The binder covers a patch of beta strands on a CHRD domain-containing protein from Pseudomonadota, along with a neighbouring loop and short helix. The strands present a tryptophan and small nonpolar side chains bordered by charged ones, and the loop adds a leucine.

Target sequence: MTHIRKAAAAAALTALALVAGCANTPLDPNVAAMRASLSGMSEVPQVATQGMGEAEVWLNKQTNVLKWKVTYSGLSGPATMGHFHGPAVAGVNAGVVVPFQNPVTSPIEGQTTITAAQAKELTSGLWYINIHTAANRGGEIRGQVLPR

Starting sequence of the 73-residue minibinder: MKSILERLQPKNEEEFSKKLIKEVKEKLPGYTDDEIKEFAIYAWMSRNKVKKMTEEEFYYKLKLYVKIMRASR

Co-folded model of the target and the binder:
């Protein structure tokens, strides 16, 4: 059974790849799943903080509907604002492209429809998320939104 | 064949998330509500594909998604 299963797996991988070709592919190639890891070291200028965060970001490339879920902990004080910013590479500041709605307590969840040009910027890794606090009005933690 | 969307008949993403969380917690130990919700959001946005998928394939992709998510932390 084990040896037959291993040999059949090699031959069945050819036939199984044809039948189960979706097994290792994304759920839907029209939906980009992306993420960001937020830290003070990624801020410009850098911020010494114990704050950290993670973002899950989804874009439907046909409808340009953007959805997000951002979690964070360890900030110097309550979050006051949060945004997507772009276009910018890591180490470069850019303006707000999508503000998060209040309250910005973790978890931050939302959605909006963006333009086709914005979708291209986002999927090219040119957007970042940051979270602001009273002590760090320009942002306390930041991370680029990157493909998974 | 019957997809998970056909069986659960959710009206929207919120209902799909709630129903999926309930089902996964009954069937699969060790997944958090947040992990299941994150996959439910992705699956709802992808529902044109999910509706053509067996439940076996759907649960495989859920497990893979969470495994990749956990490895990224």
């Amino acid at each position: 059974m084990t040896h037959i299963r291993k040999a059949a797996a090699a031959a069945a991988l050819t036939a199984l790849a044809l039948v189960a070709g979706c097994a290792n592919t994304p759920l839907d190639p029209n939906v980009a799943a992306m993420r960001a890891s937020l830290s003070g070291m990624s801020e410009v200028p850098q911020v010494a903080t114990q704050g950290m965060g993670e973002a899950e970001v989804w874009l439907n490339k046909q409808t340009n509907v953007l959805k997000w879920k951002v979690t964070y902990s360890g900030l110097s004080g309550p979050a006051t604002m949060g945004h997507f910013h772009g276009p910018a590479v890591a180490g470069v500041n850019a303006g707000v492209v999508v503000p998060f709605q209040n309250p910005v307590t973790s978890p931050i969840e939302g959605q909006t429809t963006i333009t086709a040009a914005q979708a291209k910027e986002l999927t090219s890794g040119l957007w970042y998320i940051n979270i602001h606090t009273a002590a760090n009005r320009g942002g306390e933690i930041r991370g680029q939104v990157l493909p998974r | 064949m019957k997809s998970i969307l056909e069986r659960l008949q959710p009206k929207n993403e919120e209902e799909f998330s709630k129903k999926l969380i309930k089902e996964v917690k009954e069937k699969l130990p060790g997944y958090t509500d947040d992990e299941i919700k994150e996959f439910a959001i992705y699956a709802w946005m992808s529902r044109n594909k999910v509706k053509k998928m067996t439940e076996e394939e759907f649960y495989y992709k859920l497990k893979l998604y969470v495994k990749i998510m956990r490895a990224s932390r």

At the start, binder helix 3 lies across the target's Trp58 and Leu27, with further contacts from helices 2 and 4. All structures and outcomes here come from computational assessment of the interface, and none from experiment. Each trial changes the incumbent, the best design so far, and is compared with it.

## Trial 1: F39Y/S46K

F39Y/S46K gives a large predicted loss. In the incumbent, Phe39 rests against the target's Leu27, and Ser46 sits against both that leucine and target Asp28. The variant cannot be placed reliably on the target, so its contacts are unknown. Lysine might pair with Asp28, but it may be too long for the space, and the tyrosine hydroxyl may suit a nonpolar contact poorly.

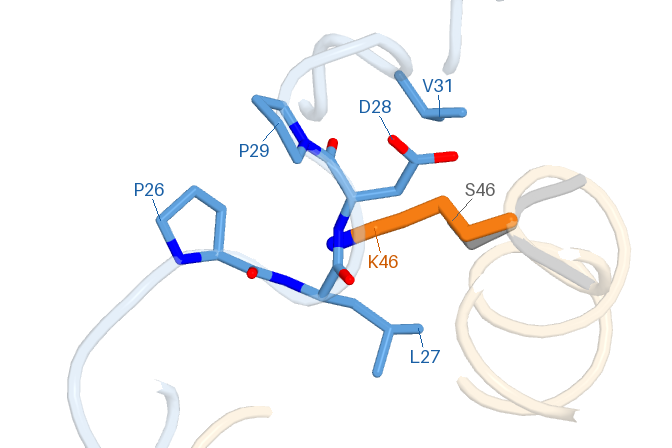
S46K overlaid on the incumbent's pose near target Leu27 and Asp28, with the old side chain gray, the new one orange and target residues blue. Only one of the repeated predictions is pictured each time, with dashes for its possible hydrogen bonds; the discussion ignores those that don't recur across predictions.

## Trial 2: E57K/Y60N/K61A

With E57K/Y60N/K61A, the design is expected to be a much weaker binder. Binder Glu57 and Tyr60 have no consistent target partner, whereas Lys61 hydrogen bonds to the backbone of target Thr25 and leans on Leu27. Alanine cannot supply that side-chain bond, a plausible cause, but no clear binding mode emerges and the three changes are not separated.

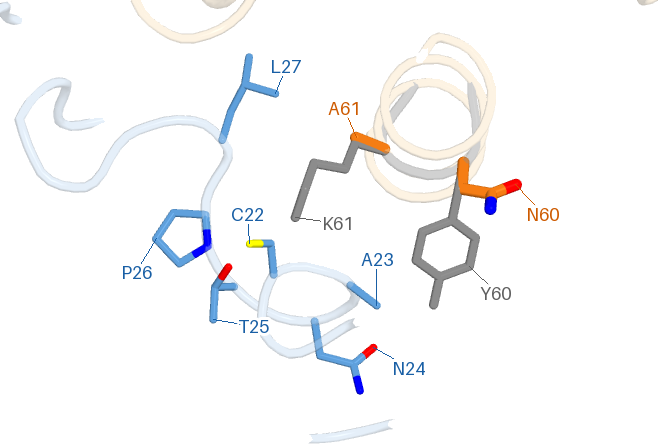
K61A and Y60N overlaid on the incumbent's pose beside target Cys22 to Leu27.

## Trial 3: M45D

M45D alone causes a large predicted loss. Binder Met45 nestles among the target's Val31, Trp58, Leu59, Asn60 and Lys67. Aspartate probably leaves this space underfilled and puts a charge where water has little access, and the modelled complex becomes uncertain.

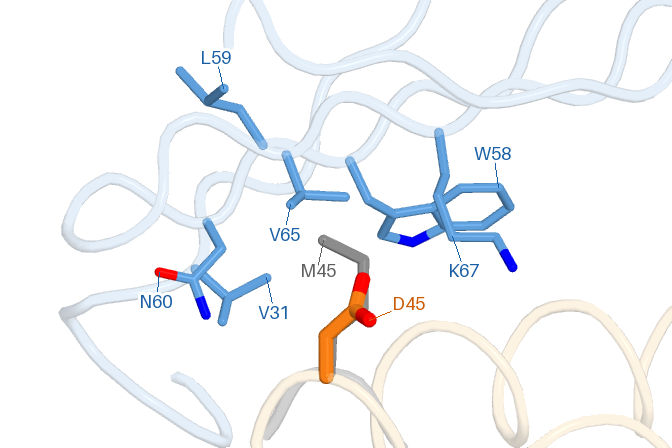
M45D overlaid on the incumbent's pose among target Val31, Trp58, Leu59 and Lys67.

## Trial 4: L64E

L64E brings a predicted gain and is carried forward. On binder helix 4, Leu64 only grazes the target's Ala23, while Glu64 brushes Ala23, Asn24 and Thr25. A carboxylate may suit the polar groups along this edge better than leucine does, although such light contacts explain little.

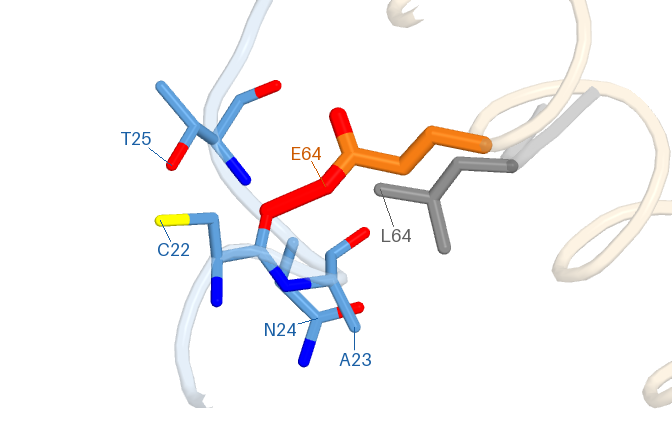
L64E beside target Ala23, Asn24 and Thr25.

## Trial 5: K37D

K37D is expected to make a far weaker binder. The incumbent's Lys37 forms a salt bridge with target Glu109, and the variant has no dependable placement. In this background, the reversal probably turns an attraction into a repulsion with nothing to offset it.

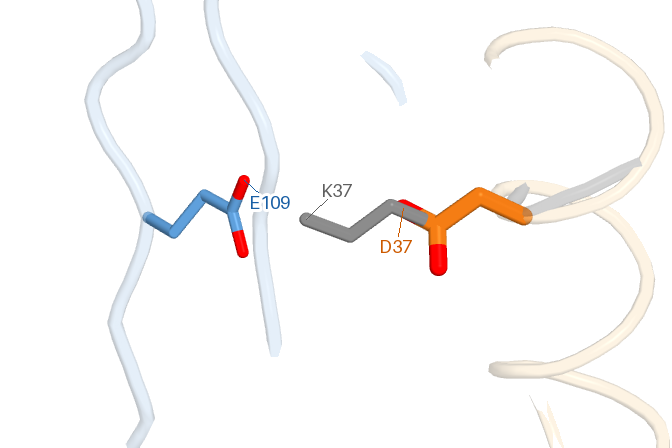
K37D overlaid on the incumbent's pose near target Glu109.

## Trial 6: M45I/S46F

A large predicted loss follows M45I/S46F. Binder Met45 reaches in beside target Trp58, and Ser46 fits against the target's Leu27 and Asp28. Isoleucine is nonpolar but shorter than methionine and branched near the backbone, while phenylalanine is far bulkier than serine. Either could spoil the fit, and the new contacts are unresolved.

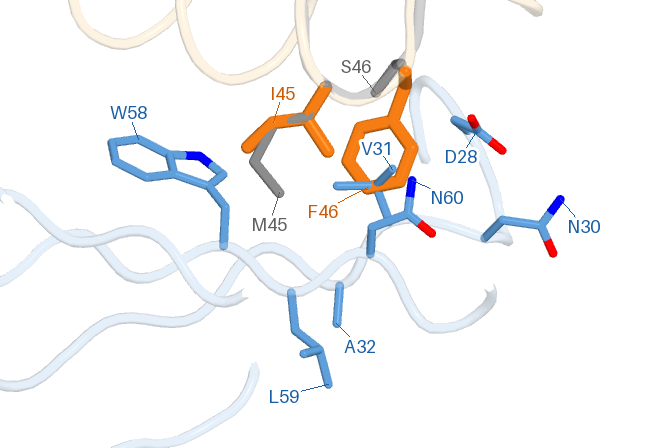
M45I and S46F overlaid on the incumbent's pose near target Asp28, Val31 and Trp58.

## Trial 7: A43W/M45K

The A43W/M45K variant shows a large predicted loss and no settled position on the target. Binder Ala43 just reaches target Leu27, and tryptophan may crowd this spot or the binder's own fold. Lysine has roughly methionine's reach but would carry a charge toward target Val31, Trp58 and Val65.

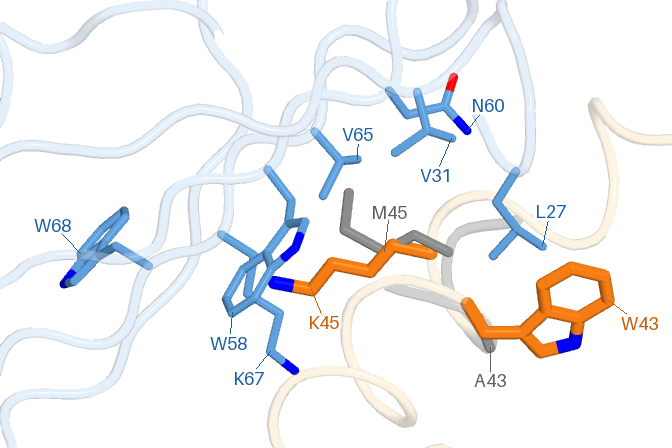
M45K and A43W overlaid on the incumbent's pose near target Leu27, Val31 and Trp58.

## Trial 8: D34W/I41M/Y42W

D34W/I41M/Y42W is expected to give a much weaker binder. In the incumbent, Asp34 pairs with target Lys69, and Ile41 lies against target Trp58 and Lys67. Binder Tyr42 hydrogen bonds to the target's Leu27 backbone while fitting among Leu27, Val31, Ala33 and Trp58. The new shapes may disturb any of these contacts, but the model is too uncertain to show which.

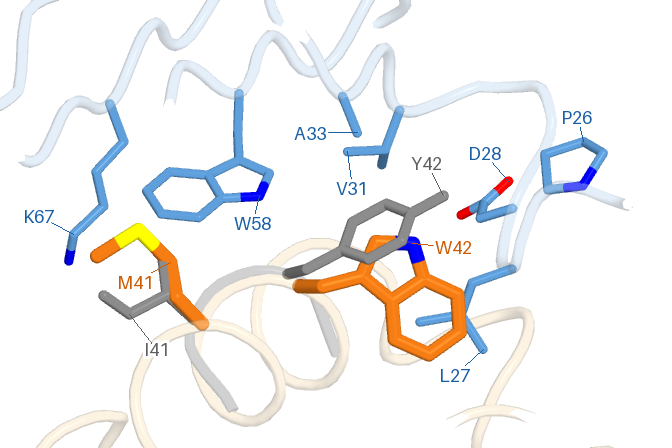
Y42W and I41M overlaid on the incumbent's pose near target Leu27, Trp58 and Lys67.

## Trial 9: K37A/I41W/Y60F

For K37A/I41W/Y60F, the predicted loss is large. Alanine removes the binder's salt bridge to target Glu109, and tryptophan may overfill the space against target Trp58 and Lys67. Binder Tyr60 only skims target Cys22, making it a less obvious suspect. These are inferences from the old contacts, as the new ones cannot be assigned.

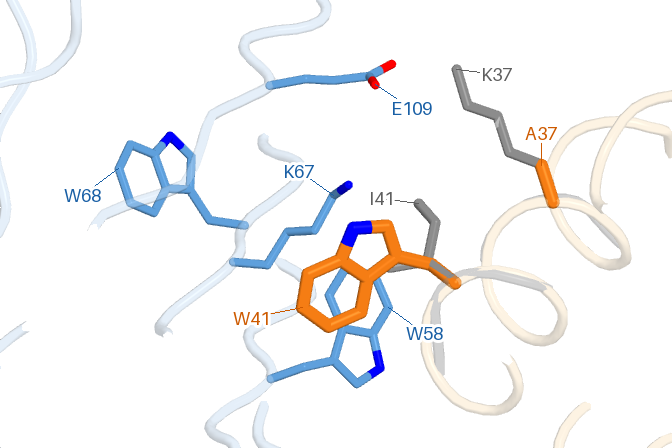
I41W and K37A overlaid on the incumbent's pose near target Trp58, Lys67 and Glu109.

## Trial 10: S17K

S17K leaves predicted binding essentially unchanged, and the incumbent stays. Neither serine nor lysine at this helix 2 position keeps a contact with the target. Elsewhere, binder Arg73 settles against target Glu54, and binder Lys37 comes near the like-charged target Lys69.

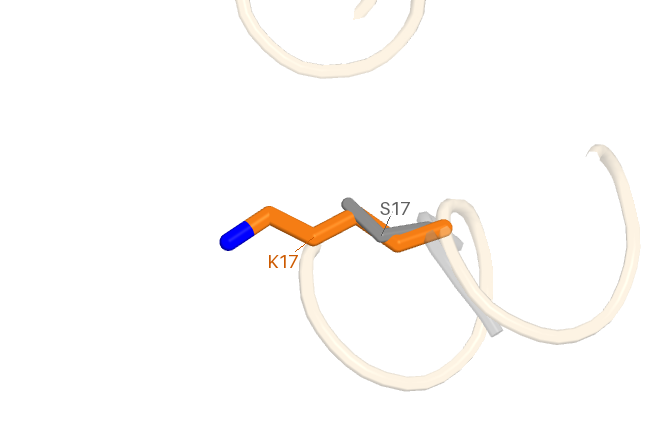
S17K, with no target residue near enough to draw.

## Trial 11: F39R/M45K/M69Y

F39R/M45K/M69Y produces a large predicted loss. Binder Phe39, Met45 and Met69 lie against target Leu27, the Trp58 patch and Arg148, respectively, and no trustworthy arrangement is found for their replacements. Putting charges at two largely nonpolar contacts is a likely cost, though the tyrosine may contribute too.

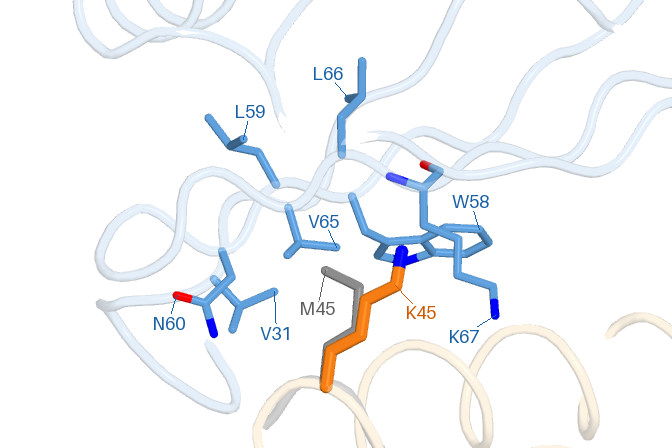
M45K overlaid on the incumbent's pose among target Val31, Trp58, Val65 and Lys67.

## Trial 12: I41S/S46T/E64D

The design with I41S/S46T/E64D is expected to be a far weaker binder, and its placement is unclear. Serine gives up most of the surface that binder Ile41 lays on target Trp58. Threonine adds a methyl group near target Leu27 and Asp28, and aspartate shortens the reach toward target Ala23. The individual effects are not isolated.

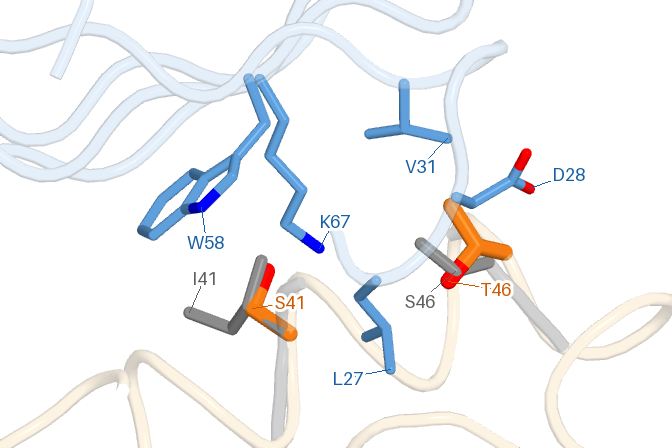
S46T and I41S overlaid on the incumbent's pose near target Leu27, Asp28 and Trp58.

## Trial 13: S17K/K37D

Together, S17K/K37D yields a predicted gain and becomes the incumbent. Binder Lys17 takes over the salt bridge to target Glu109, while binder Asp37 forms one with target Lys69, despite remaining close to Glu109. Binder Met69 loses its packing against target Arg148.

Separately, S17K is neutral and K37D is a large predicted loss, so the changes depend on each other. Lys17 probably offsets the repulsion from Glu109, letting Asp37 benefit from its new partner. A change that fails alone can thus be useful when nearby charges change with it.

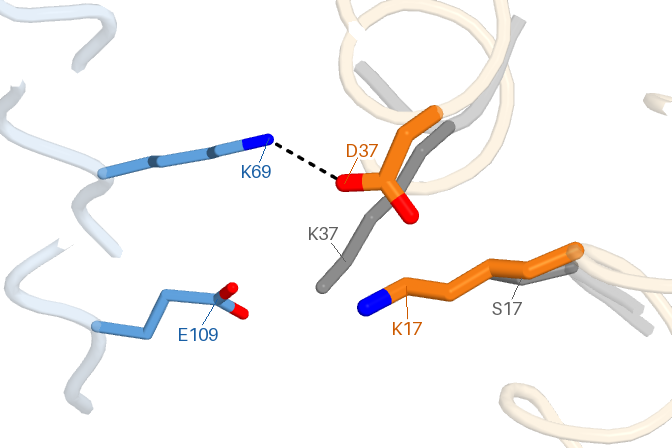
K37D and S17K with target Lys69 and Glu109.

## Trial 14: E13K/K17R/V50I

E13K/K17R/V50I results in a large predicted loss, with no well-defined complex. Binder Glu13 pairs with target Lys67, so lysine would set two positive charges face to face. That seems the likeliest cause, although arginine could alter the bridge to target Glu109, and isoleucine adds bulk where binder Val50 lightly meets target Leu27.

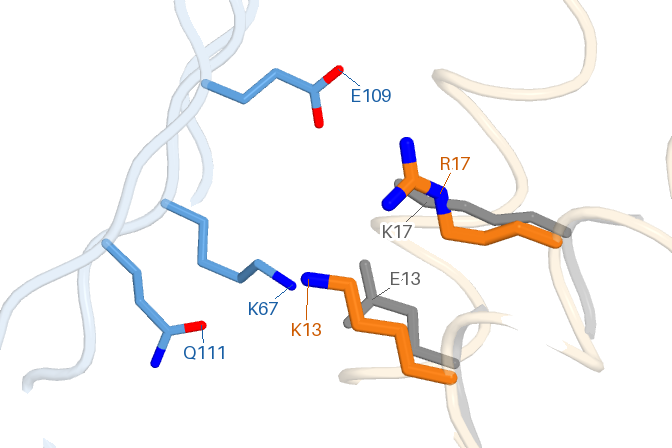
E13K and K17R overlaid on the incumbent's pose near target Lys67, Glu109 and Gln111.

## Trial 15: E38D/K49A/M69Q

E38D/K49A/M69Q is expected to make a stronger binder, and all three changes are kept. Like the glutamate it replaces, binder Asp38 pairs with target Lys69 and sits near the like-charged Glu56, but it no longer presses on Trp58. Binder Ala49 retains the contact with target Asp28. Binder Gln69 hydrogen bonds to target Glu56, which the methionine only grazes.

Elsewhere, binder Tyr65 gains a backbone hydrogen bond with target Arg148, and binder Asp34 loses its bridge to target Lys69. The added hydrogen bonds may explain the gain, but no single change can take the credit.

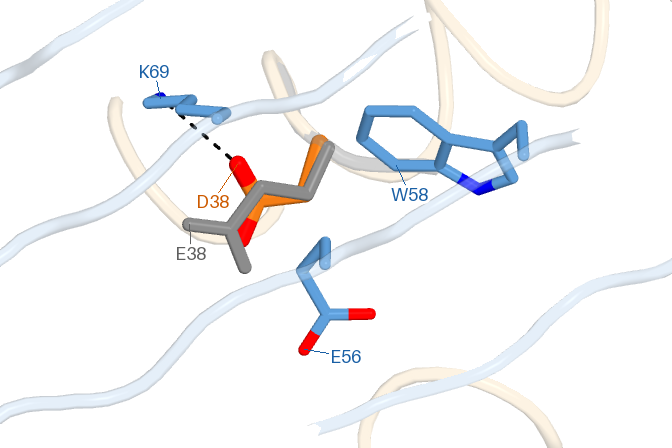
E38D with target Glu56, Trp58 and Lys69.

## Trial 16: I41R/S46A/I68V

I41R/S46A/I68V leads to a large predicted loss and leaves the binding geometry undetermined. Arginine would put a long, positive side chain where binder Ile41 meets target Trp58 and the positive Lys67. Alanine drops the hydroxyl beside target Asp28, and valine trims the side chain resting on target Asn24. Any of the three may contribute.

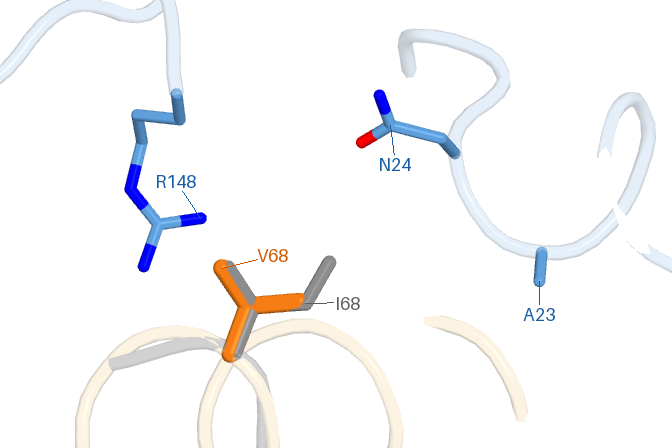
I68V overlaid on the incumbent's pose near target Ala23, Asn24 and Arg148.

## The design and its interface

The best design is that of trial 15, carrying S17K/K37D/E38D/K49A/L64E/M69Q. It is expected to be a much stronger binder than the start, and its interface is modelled with confidence.

Final sequence: MKSILERLQPKNEEEFKKKLIKEVKEKLPGYTDDEIDDFAIYAWMSRNAVKKMTEEEFYYKLKEYVKIQRASR

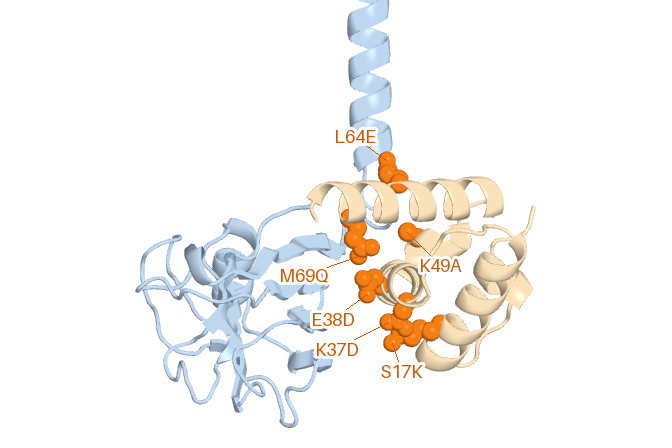
The whole final complex, with the target pale blue, the binder pale orange and side chains that differ from the start as orange spheres.

The predictions favor a closely fitted, mostly nonpolar face on binder helix 3: Phe39, Ile41, Tyr42 and Met45 over the target's Leu27 and Trp58, with the small Ser46 against the loop. Every variant altering this set has a large predicted loss, although only M45D is tested alone.

Around that core, they favor complementary charges, with binder Glu13 facing target Lys67, Lys17 facing target Glu109, and Asp37 and Asp38 facing target Lys69. On binder helix 4 they favor keeping Lys61 against target Leu27 and using side chains that hydrogen bond: Glu64 to the target's Ala23 backbone, Tyr65 to its Glu56 and Trp58, Gln69 to its Glu56, and Ser72 to its Arg35. They argue against charging or reshaping the core, enlarging binder position 46, and reversing a charge without giving its target partner another match.